The target is a caspase family p20 domain-containing protein from Helobdella robusta.

Target sequence: SAYISETFKKLRFEVDIYEDLTTSELENVLLKYQRMDHSYYGAFVCCISSHGLYGDIVTKDGLIPILKITDFFSDSACPSLKKKPKMFFIQCCQKGC
Starting binder, the incumbent for now: DEYPVPFIKFAGESDESFGVQFIPQFDSSEELLEEVKDMIKEVKKKLKKSKNKKEKKELRFLLRILYSLAKVLKFFYKKKK

In silico complex, binder last:
Amino acid sequence: SAYISETFKKLRFEVDIYEDLTTSELENVLLKYQRMDHSYYGAFVCCISSHGLYGDIVTKDGLIPILKITDFFSDSACPSLKKKPKMFFIQCCQKGC
Amino acid sequence: DEYPVPFIKFAGESDESFGVQFIPQFDSSEELLEEVKDMIKEVKKKLKKSKNKKEKKELRFLLRILYSLAKVLKFFYKKKK
Repeated sequence: SAYISETFKKLRFEVDIYEDLTTSELENVLLKYQRMDHSYYGAFVCCISSHGLYGDIVTKDGLIPILKITDFFSDSACPSLKKKPKMFFIQCCQKGC
Repeated sequence: DEYPVPFIKFAGESDESFGVQFIPQFDSSEELLEEVKDMIKEVKKKLKKSKNKKEKKELRFLLRILYSLAKVLKFFYKKKK
């Protein structure tokens, strides 16, 4: 949402916003960040606002497990984020998804 | 790995967007933590004044994010020292 992106920009984050992604598009975005050199960054924050099932996120055309998303940034998969905070904030439709 | 990996589930808008954000390098993490604390105070004030239910829900979500961020920064700051 606008409040979230504006707040993180005020905190000097580089903020990218993506809308209405398919599962394939989301995976491509995650791969982009996985392959990025994070040496000059101190942390990674991923905020997802979508409909969700417990454990899964609803994309435009399907579902993706939350664990699959976080696994893109494991220490072995993304070494430049090793020992840095990796935070995932998931907002699902209607509290209790 | 033993770091906090917070998962937060909230109500959101249907078919809503997906955002990815990066934090600047931690070399001034003490200063960033103080900025986050100040932002928490500002969001709390805005939440108390708000009469719009949609705005209140977004501010509550933002507040939970900021508390979690402060907690993580505090943890990592202590470990670097």

Every structure and binding outcome here is a computer estimate drawn from predicted interfaces; none has been measured in a laboratory.

If F26Q+L66H+F76I is introduced into the binder, binding to the target is predicted to weaken. In the incumbent, loop residue F26 rests on the target's G42, helix 2's L66 on T7, and F76, near the end of that helix, on K84 and P85. The model finds no clear placement for the variant, so its contacts can't say which swap matters. Two of the three do trade a greasy side chain for a polar one. The starting design remains the incumbent.

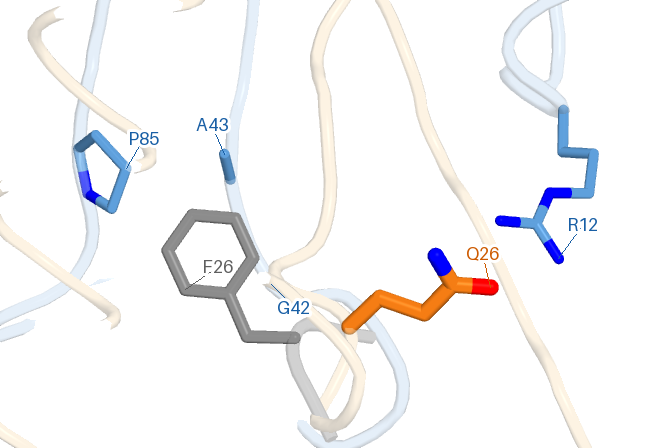
Close-up of F26Q laid onto the earlier design's pose, with the old side chain gray, the new one orange and the target's R12, G42, A43 and P85 blue. Dashes in these pictures mark polar contacts in a single prediction; some don't hold up in repeat predictions, and the text doesn't count them.

It seems that the F18I+I23L+S28I variant binds the target more strongly than the incumbent, by the model's estimate. On strand 2, I18 keeps its backbone pairing with the target's Y18 and its packing on L26 and I48, giving up only L21. L23 still covers F13 and A43 and adds a backbone bond to G42. In the loop beyond, S28 had no steady partner, whereas I28 rests on G42. That extra greasy contact may help, though the three swaps can't be separated. This variant becomes the incumbent.

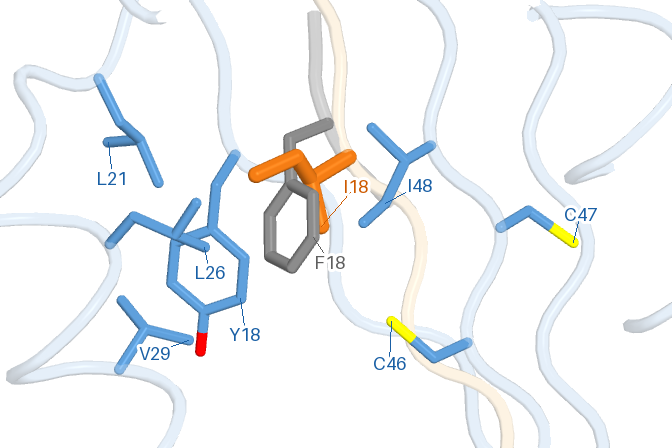
Close-up of F18I, with the target's Y18, L21, L26, V29, C46, C47 and I48.

With I8Y+S14I+P24Y, the binder is predicted to hold the target just as tightly. Strand 1's Y8 keeps its packing on the target's F89 and gains backbone bonds to F88 and I90. Loop residue I14 spreads over more of the target, from S49 to H51 and Q91 to C93. On strand 2, P24 had only loose contacts, while Y24 bonds with E14 and D16 and packs on Y41 and F44. But the whole pose shifts, and I18 loses its backbone pairing with Y18. Gains and losses may simply cancel. The incumbent stays.

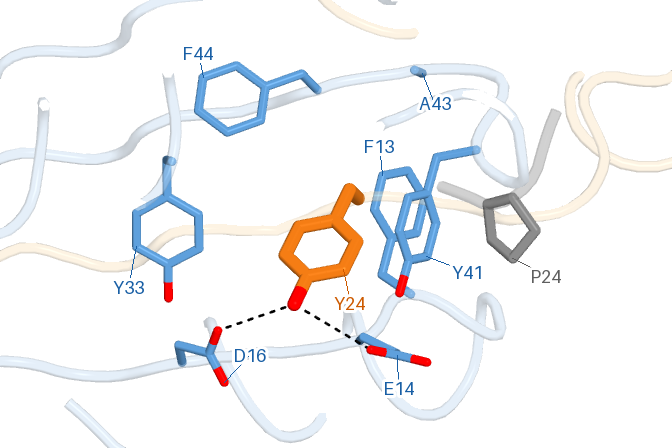
Close-up of P24Y, the old binder laid onto the new pose, with the target's F13, E14, D16, Y33, Y41, A43 and F44.

Relative to the incumbent, P6T+P24Y is predicted to strengthen the association with the target. T6, on strand 1, moves from the target's M87 to F88. Y24 again forms a backbone bond with E14 and packs on E14, Y33 and Y41. The pose shifts here too: I18 now pairs with D20 and packs on L21, and E16 no longer sits close to D20, a residue of like charge. Proline suits strand pairing poorly, so replacing it plausibly helps, but P24Y also featured in the level round before, so it can't take the credit alone. This variant is the new incumbent.

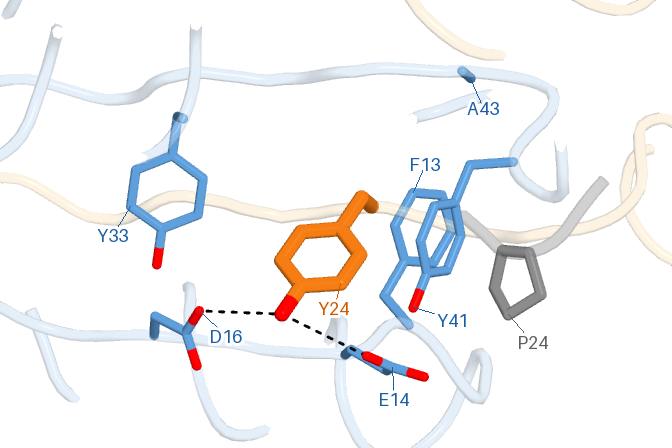
Close-up of P24Y, the old binder laid onto the new pose, with the target's F13, E14, D16, Y33, Y41 and A43.

The I18F+Q21F+E55D variant probably binds as strongly as the incumbent, according to the prediction. F18 leaves I18's neighbors, among them the target's L21, I48 and T59, for S1 and S49. Q21 gives up side-chain hydrogen bonds to the backbone of S1 and S5, and F21 settles instead among Y18, V29, L30, Y33, F44 and C46. On helix 2, D55 keeps the hydrogen bond to Y3 that E55 made, as an acid one carbon shorter still can. New greasy contacts may offset the lost ones. The incumbent stays.

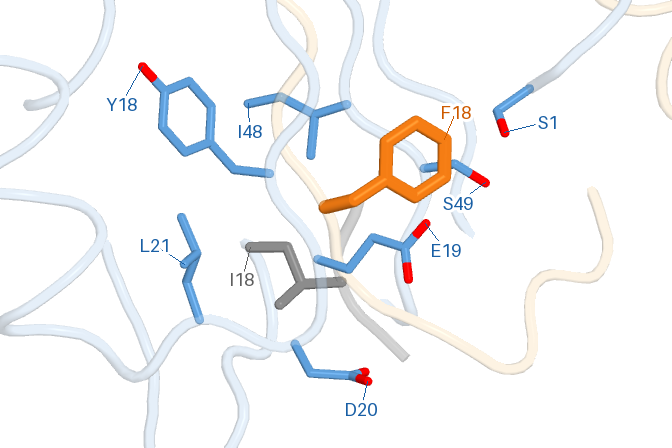
Close-up of I18F, with the target's S1, Y18, E19, D20, L21, I48 and S49.

If I18S+Q21F+L66M is introduced into the binder, binding to the target is expected to weaken. S18 keeps the backbone bond to the target's D20, but its side chain reaches only S50, losing L21, I48 and T59. F21 packs on S1, I17 and C47, and M66 holds T7 but not F8. Small, polar serine probably fills this greasy site poorly. Q21F was also part of the previous, level round, so it isn't an obvious culprit. The incumbent stays.

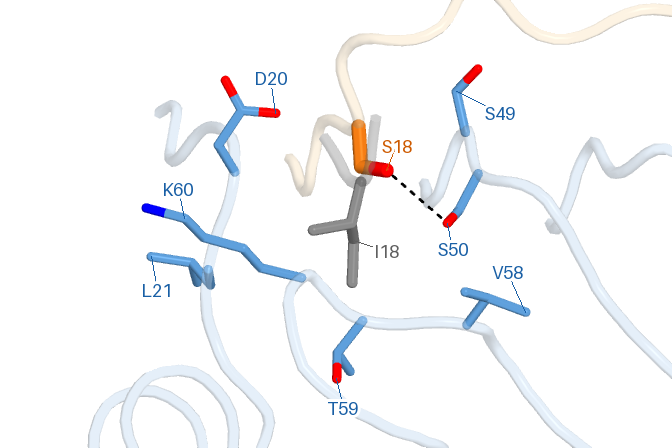
Close-up of I18S, with the target's D20, L21, S49, S50, V58, T59 and K60.

It seems that the Q25W+L32Y variant binds the target less strongly than the incumbent, again as a prediction. In the loop after strand 2, W25 packs on the target's F13 and A43 but loses Q25's hydrogen bond to the backbone of L11 and one of its two strand-like pairings. On helix 1, Y32 gains a bond to the backbone of L11 and touches R12, while L32's contact with F13 goes. These contacts are mixed and don't clearly explain the result. The incumbent stays.

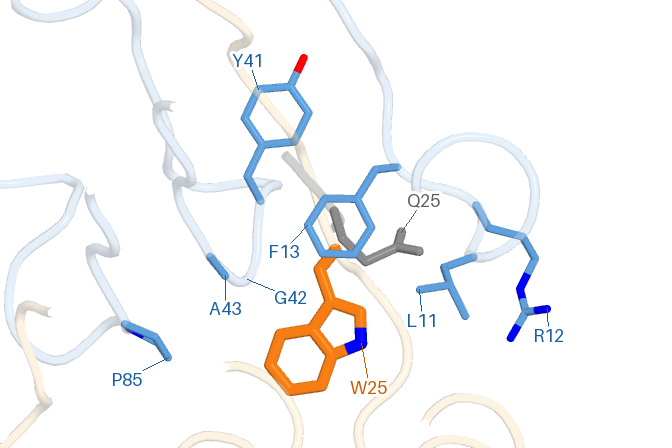
Close-up of Q25W, with the target's L11, R12, F13, Y41, G42, A43 and P85.

With D15K+E35D+I65T, the binder is predicted to grip the target about equally well. K15, in a loop, forms a backbone bond to the target's H51. D35, on helix 1, keeps E35's salt bridge with R12, since the charge is unchanged. On helix 2, T65 still touches F89 but drops I4 and F8. Losing that greasy contact might be expected to cost something; new bonds elsewhere, such as E58 to the backbone of S1, may make up for it. The incumbent stays.

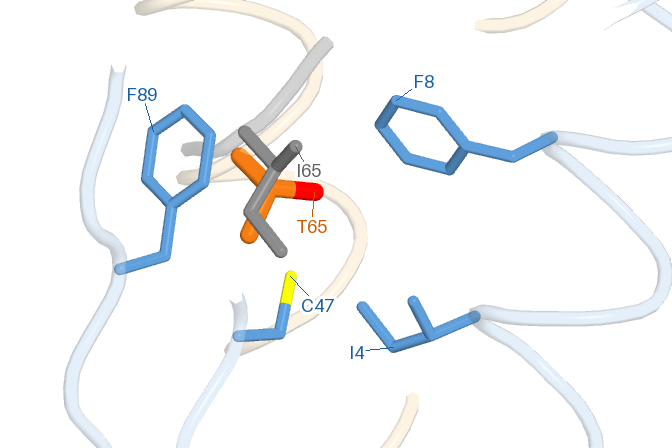
Close-up of I65T, with the target's I4, F8, C47 and F89.

Relative to the incumbent, V36E+M39Y+F76Y is predicted to weaken the association with the target. On helix 1, V36 packs on the target's L11, and E36 makes only marginal contact there. Y39 keeps K10 but loses T7. At the far end of helix 2, Y76 holds P85 and adds K84. The likeliest weak point is the charged glutamate facing a leucine, though the swaps came together. The incumbent stays.

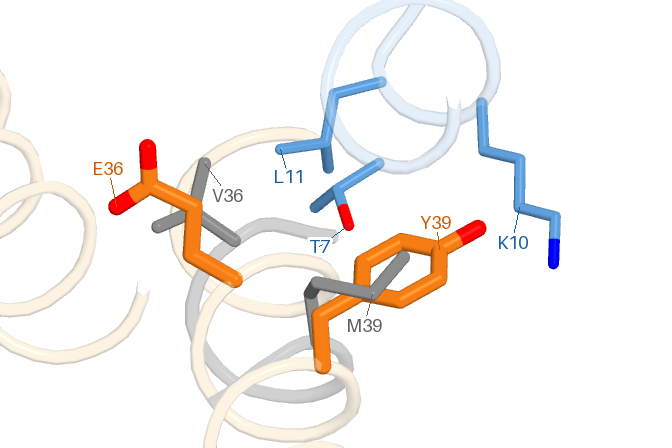
Close-up of M39Y and V36E, with the target's T7, K10 and L11.

The G12K+E55N+L62F variant probably binds far less strongly, the model suggests. In the incumbent, loop residue G12 pairs through its backbone with the target's C92, E55 hydrogen-bonds to Y3, and helix 2's L62 packs on Y3, I4 and T7. No trustworthy placement emerges for the new residues, so the contacts can't assign blame. The incumbent stays.

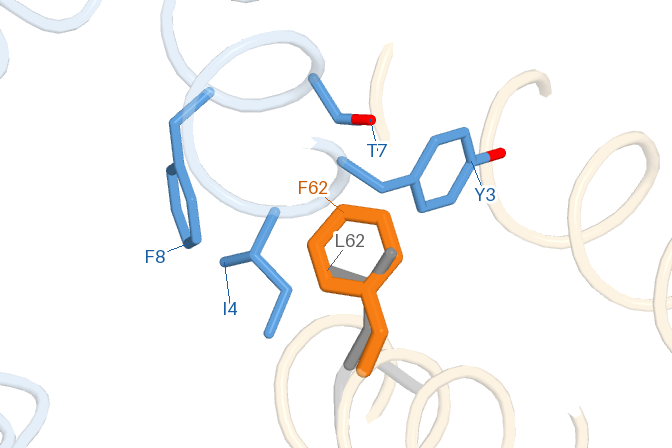
Close-up of L62F, with the target's Y3, I4, T7 and F8.

If F22Y+F26Y is introduced into the binder, binding to the target will weaken, on the model's reckoning. On strand 2, Y22 keeps every contact F22 had, with the target's Y18, V29, L30, Y33, F44 and C46. Y26 even gains a hydrogen bond to E14. The contacts therefore don't explain the loss; one possibility is that tyrosine's added hydroxyl is unwelcome in the greasy site around position 22. The incumbent stays.

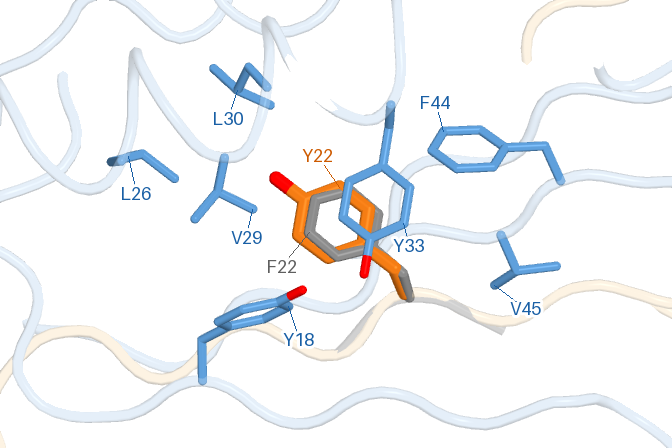
Close-up of F22Y, with the target's Y18, L26, V29, L30, Y33, F44 and V45.

It seems that the K9F+G19I+F22A variant binds the target more strongly than the incumbent, as far as prediction can tell. Strand 1's F9 keeps K9's backbone bond to the target's I90, adds one to F88 and packs on F89. On strand 2, G19 had no side chain to offer, while I19 covers Y18, L26 and I48. A22 leaves the greasy site F22 filled and touches F8 and F13. The added greasy surface at 9 and 19 may outweigh what 22 gives up. This variant becomes the incumbent.

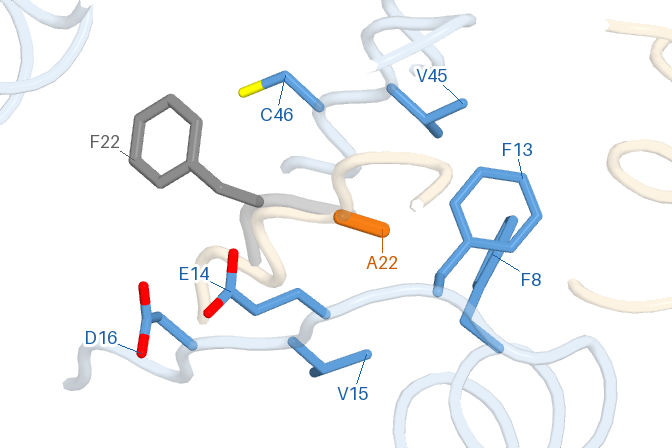
Close-up of F22A, with the target's F8, F13, E14, V15, D16, V45 and C46.

With F7E+Y24W, the binder is predicted to hold the target far less tightly. On strand 1, E7 keeps a backbone bond to the target's F88 but loses the one to K86 and the packing on M87. W24 leaves F13, G42 and A43 for E14, D16, Y33, Y41 and F44. Since W24 finds plenty of partners, the charge replacing greasy F7 is the likelier problem, though nothing isolates it. The incumbent stays.

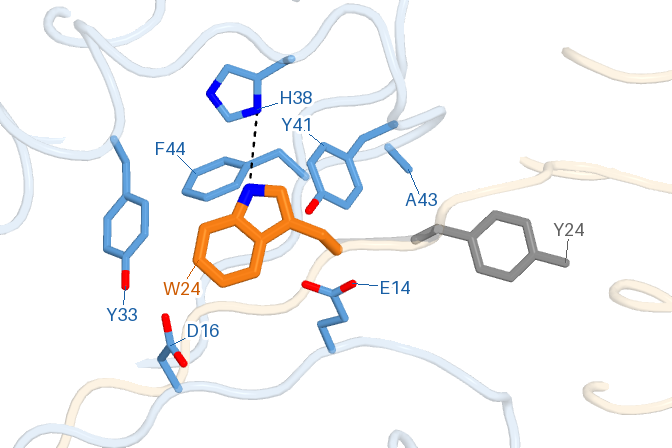
Close-up of Y24W, with the target's E14, D16, Y33, H38, Y41, A43 and F44.

Relative to the incumbent, V5I+E16D+V72A is predicted to weaken the association with the target. I5, at the start of strand 1, keeps its backbone pairing with the target's K86 but no longer packs on K83 and K84. Loop residue D16 loses E16's backbone bond to S50. On helix 2, A72 still meets M87 but not P85, as its smaller side chain covers less. Each swap gives something up, so the loss may be shared. The incumbent stays.

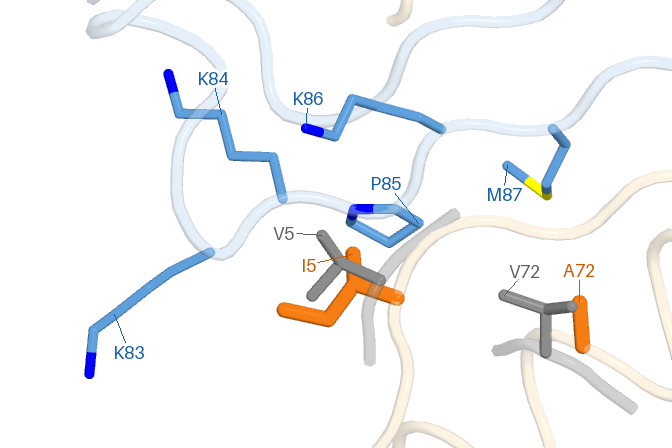
Close-up of V5I and V72A, with the target's K83, K84, P85, K86 and M87.

The I8Y+S14R+S17M variant probably binds more strongly, by the same kind of estimate. Y8 trades I8's contact with the target's T70 for I66, I90 and C97. R14 gives up S49, S50 and Q91 and lies loosely near H51. M17 keeps S17's backbone bond to D20 and adds packing on L21, S50 and T59. At the binder's tip, D1 gains hydrogen bonds around S74 to S76. Larger, greasier side chains at 8 and 17 plausibly help, though I8Y was also in an earlier level round. This variant is the new incumbent.

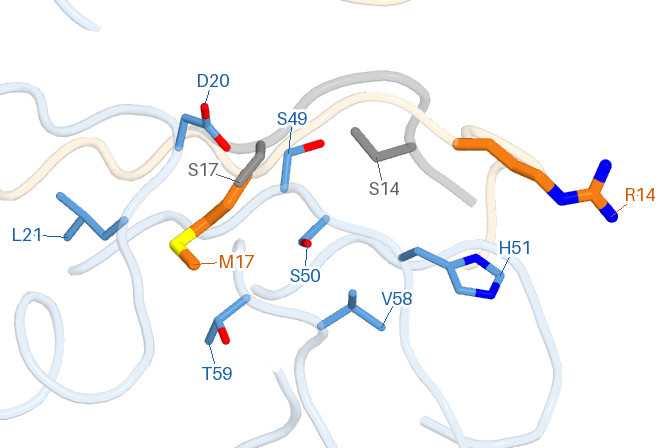
Close-up of S17M and S14R, with the target's D20, L21, S49, S50, H51, V58 and T59.

If Y8R+L32Q is introduced into the binder, binding to the target is predicted to weaken greatly. R8 makes a backbone bond to the target's I90 but loses the packing on I66, I90 and C97. On helix 1, Q32 lets go of F13 and only skims R12. D1's bonds to S74 through S76 vanish too. Both swaps put polar groups where greasy ones sat, which probably hurts. The incumbent stays.

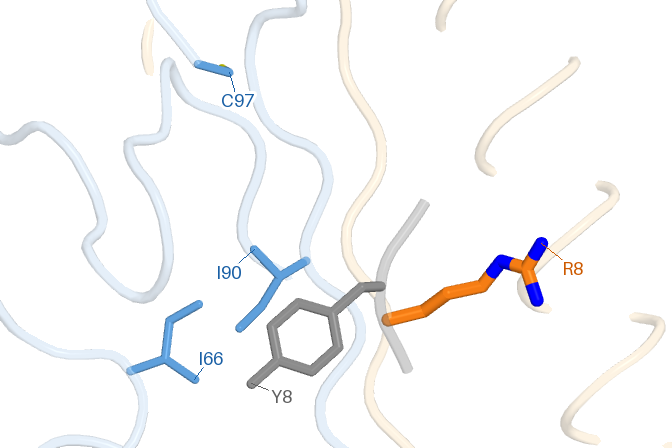
Close-up of Y8R, with the target's I66, I90 and C97.

The overall best is therefore the I8Y+S14R+S17M variant, predicted to bind far better than the starting design: DEYPVTFYFFAGERDEMIIVQALYQFDISEELLEEVKDMIKEVKKKLKKSKNKKEKKELRFLLRILYSLAKVLKFFYKKKK

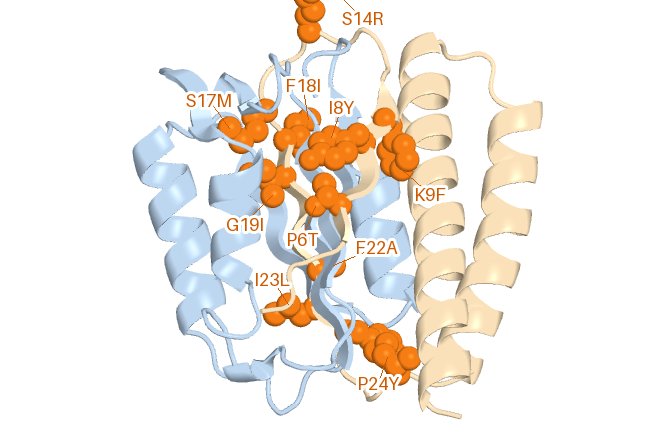
The whole final complex, with the target pale blue, the binder pale orange and the side chains that differ from the start as orange spheres.

What does this target want from a binder? The predictions favor two strands that pair with its own, carrying greasy side chains. On strand 1, positions 7 to 9 work best as F, Y and F against the target's I66, F89, I90 and C97; rounds that put a charge at 7 or 8 fare far worse. On strand 2, keep isoleucine at 18 and 19, leucine at 23 and tyrosine at 24. Position 18 tolerates phenylalanine in a level round, but serine appears in a losing one. Alanine at 22 sits in a winning round.

The helices want greasy residues at 32, 36, 62, 66, 69 and 72, facing the target's T7, L11, F13 and M87. Position 65 is more forgiving, since threonine there comes in a level round. An acid at 55 keeps the hydrogen bond to the target's Y3. Avoid polar swaps at 32 and charge at 36, and be wary of changing F26, whose two replacements both fall in losing rounds. Most swaps came in company, so these are leanings to test one at a time, not rules.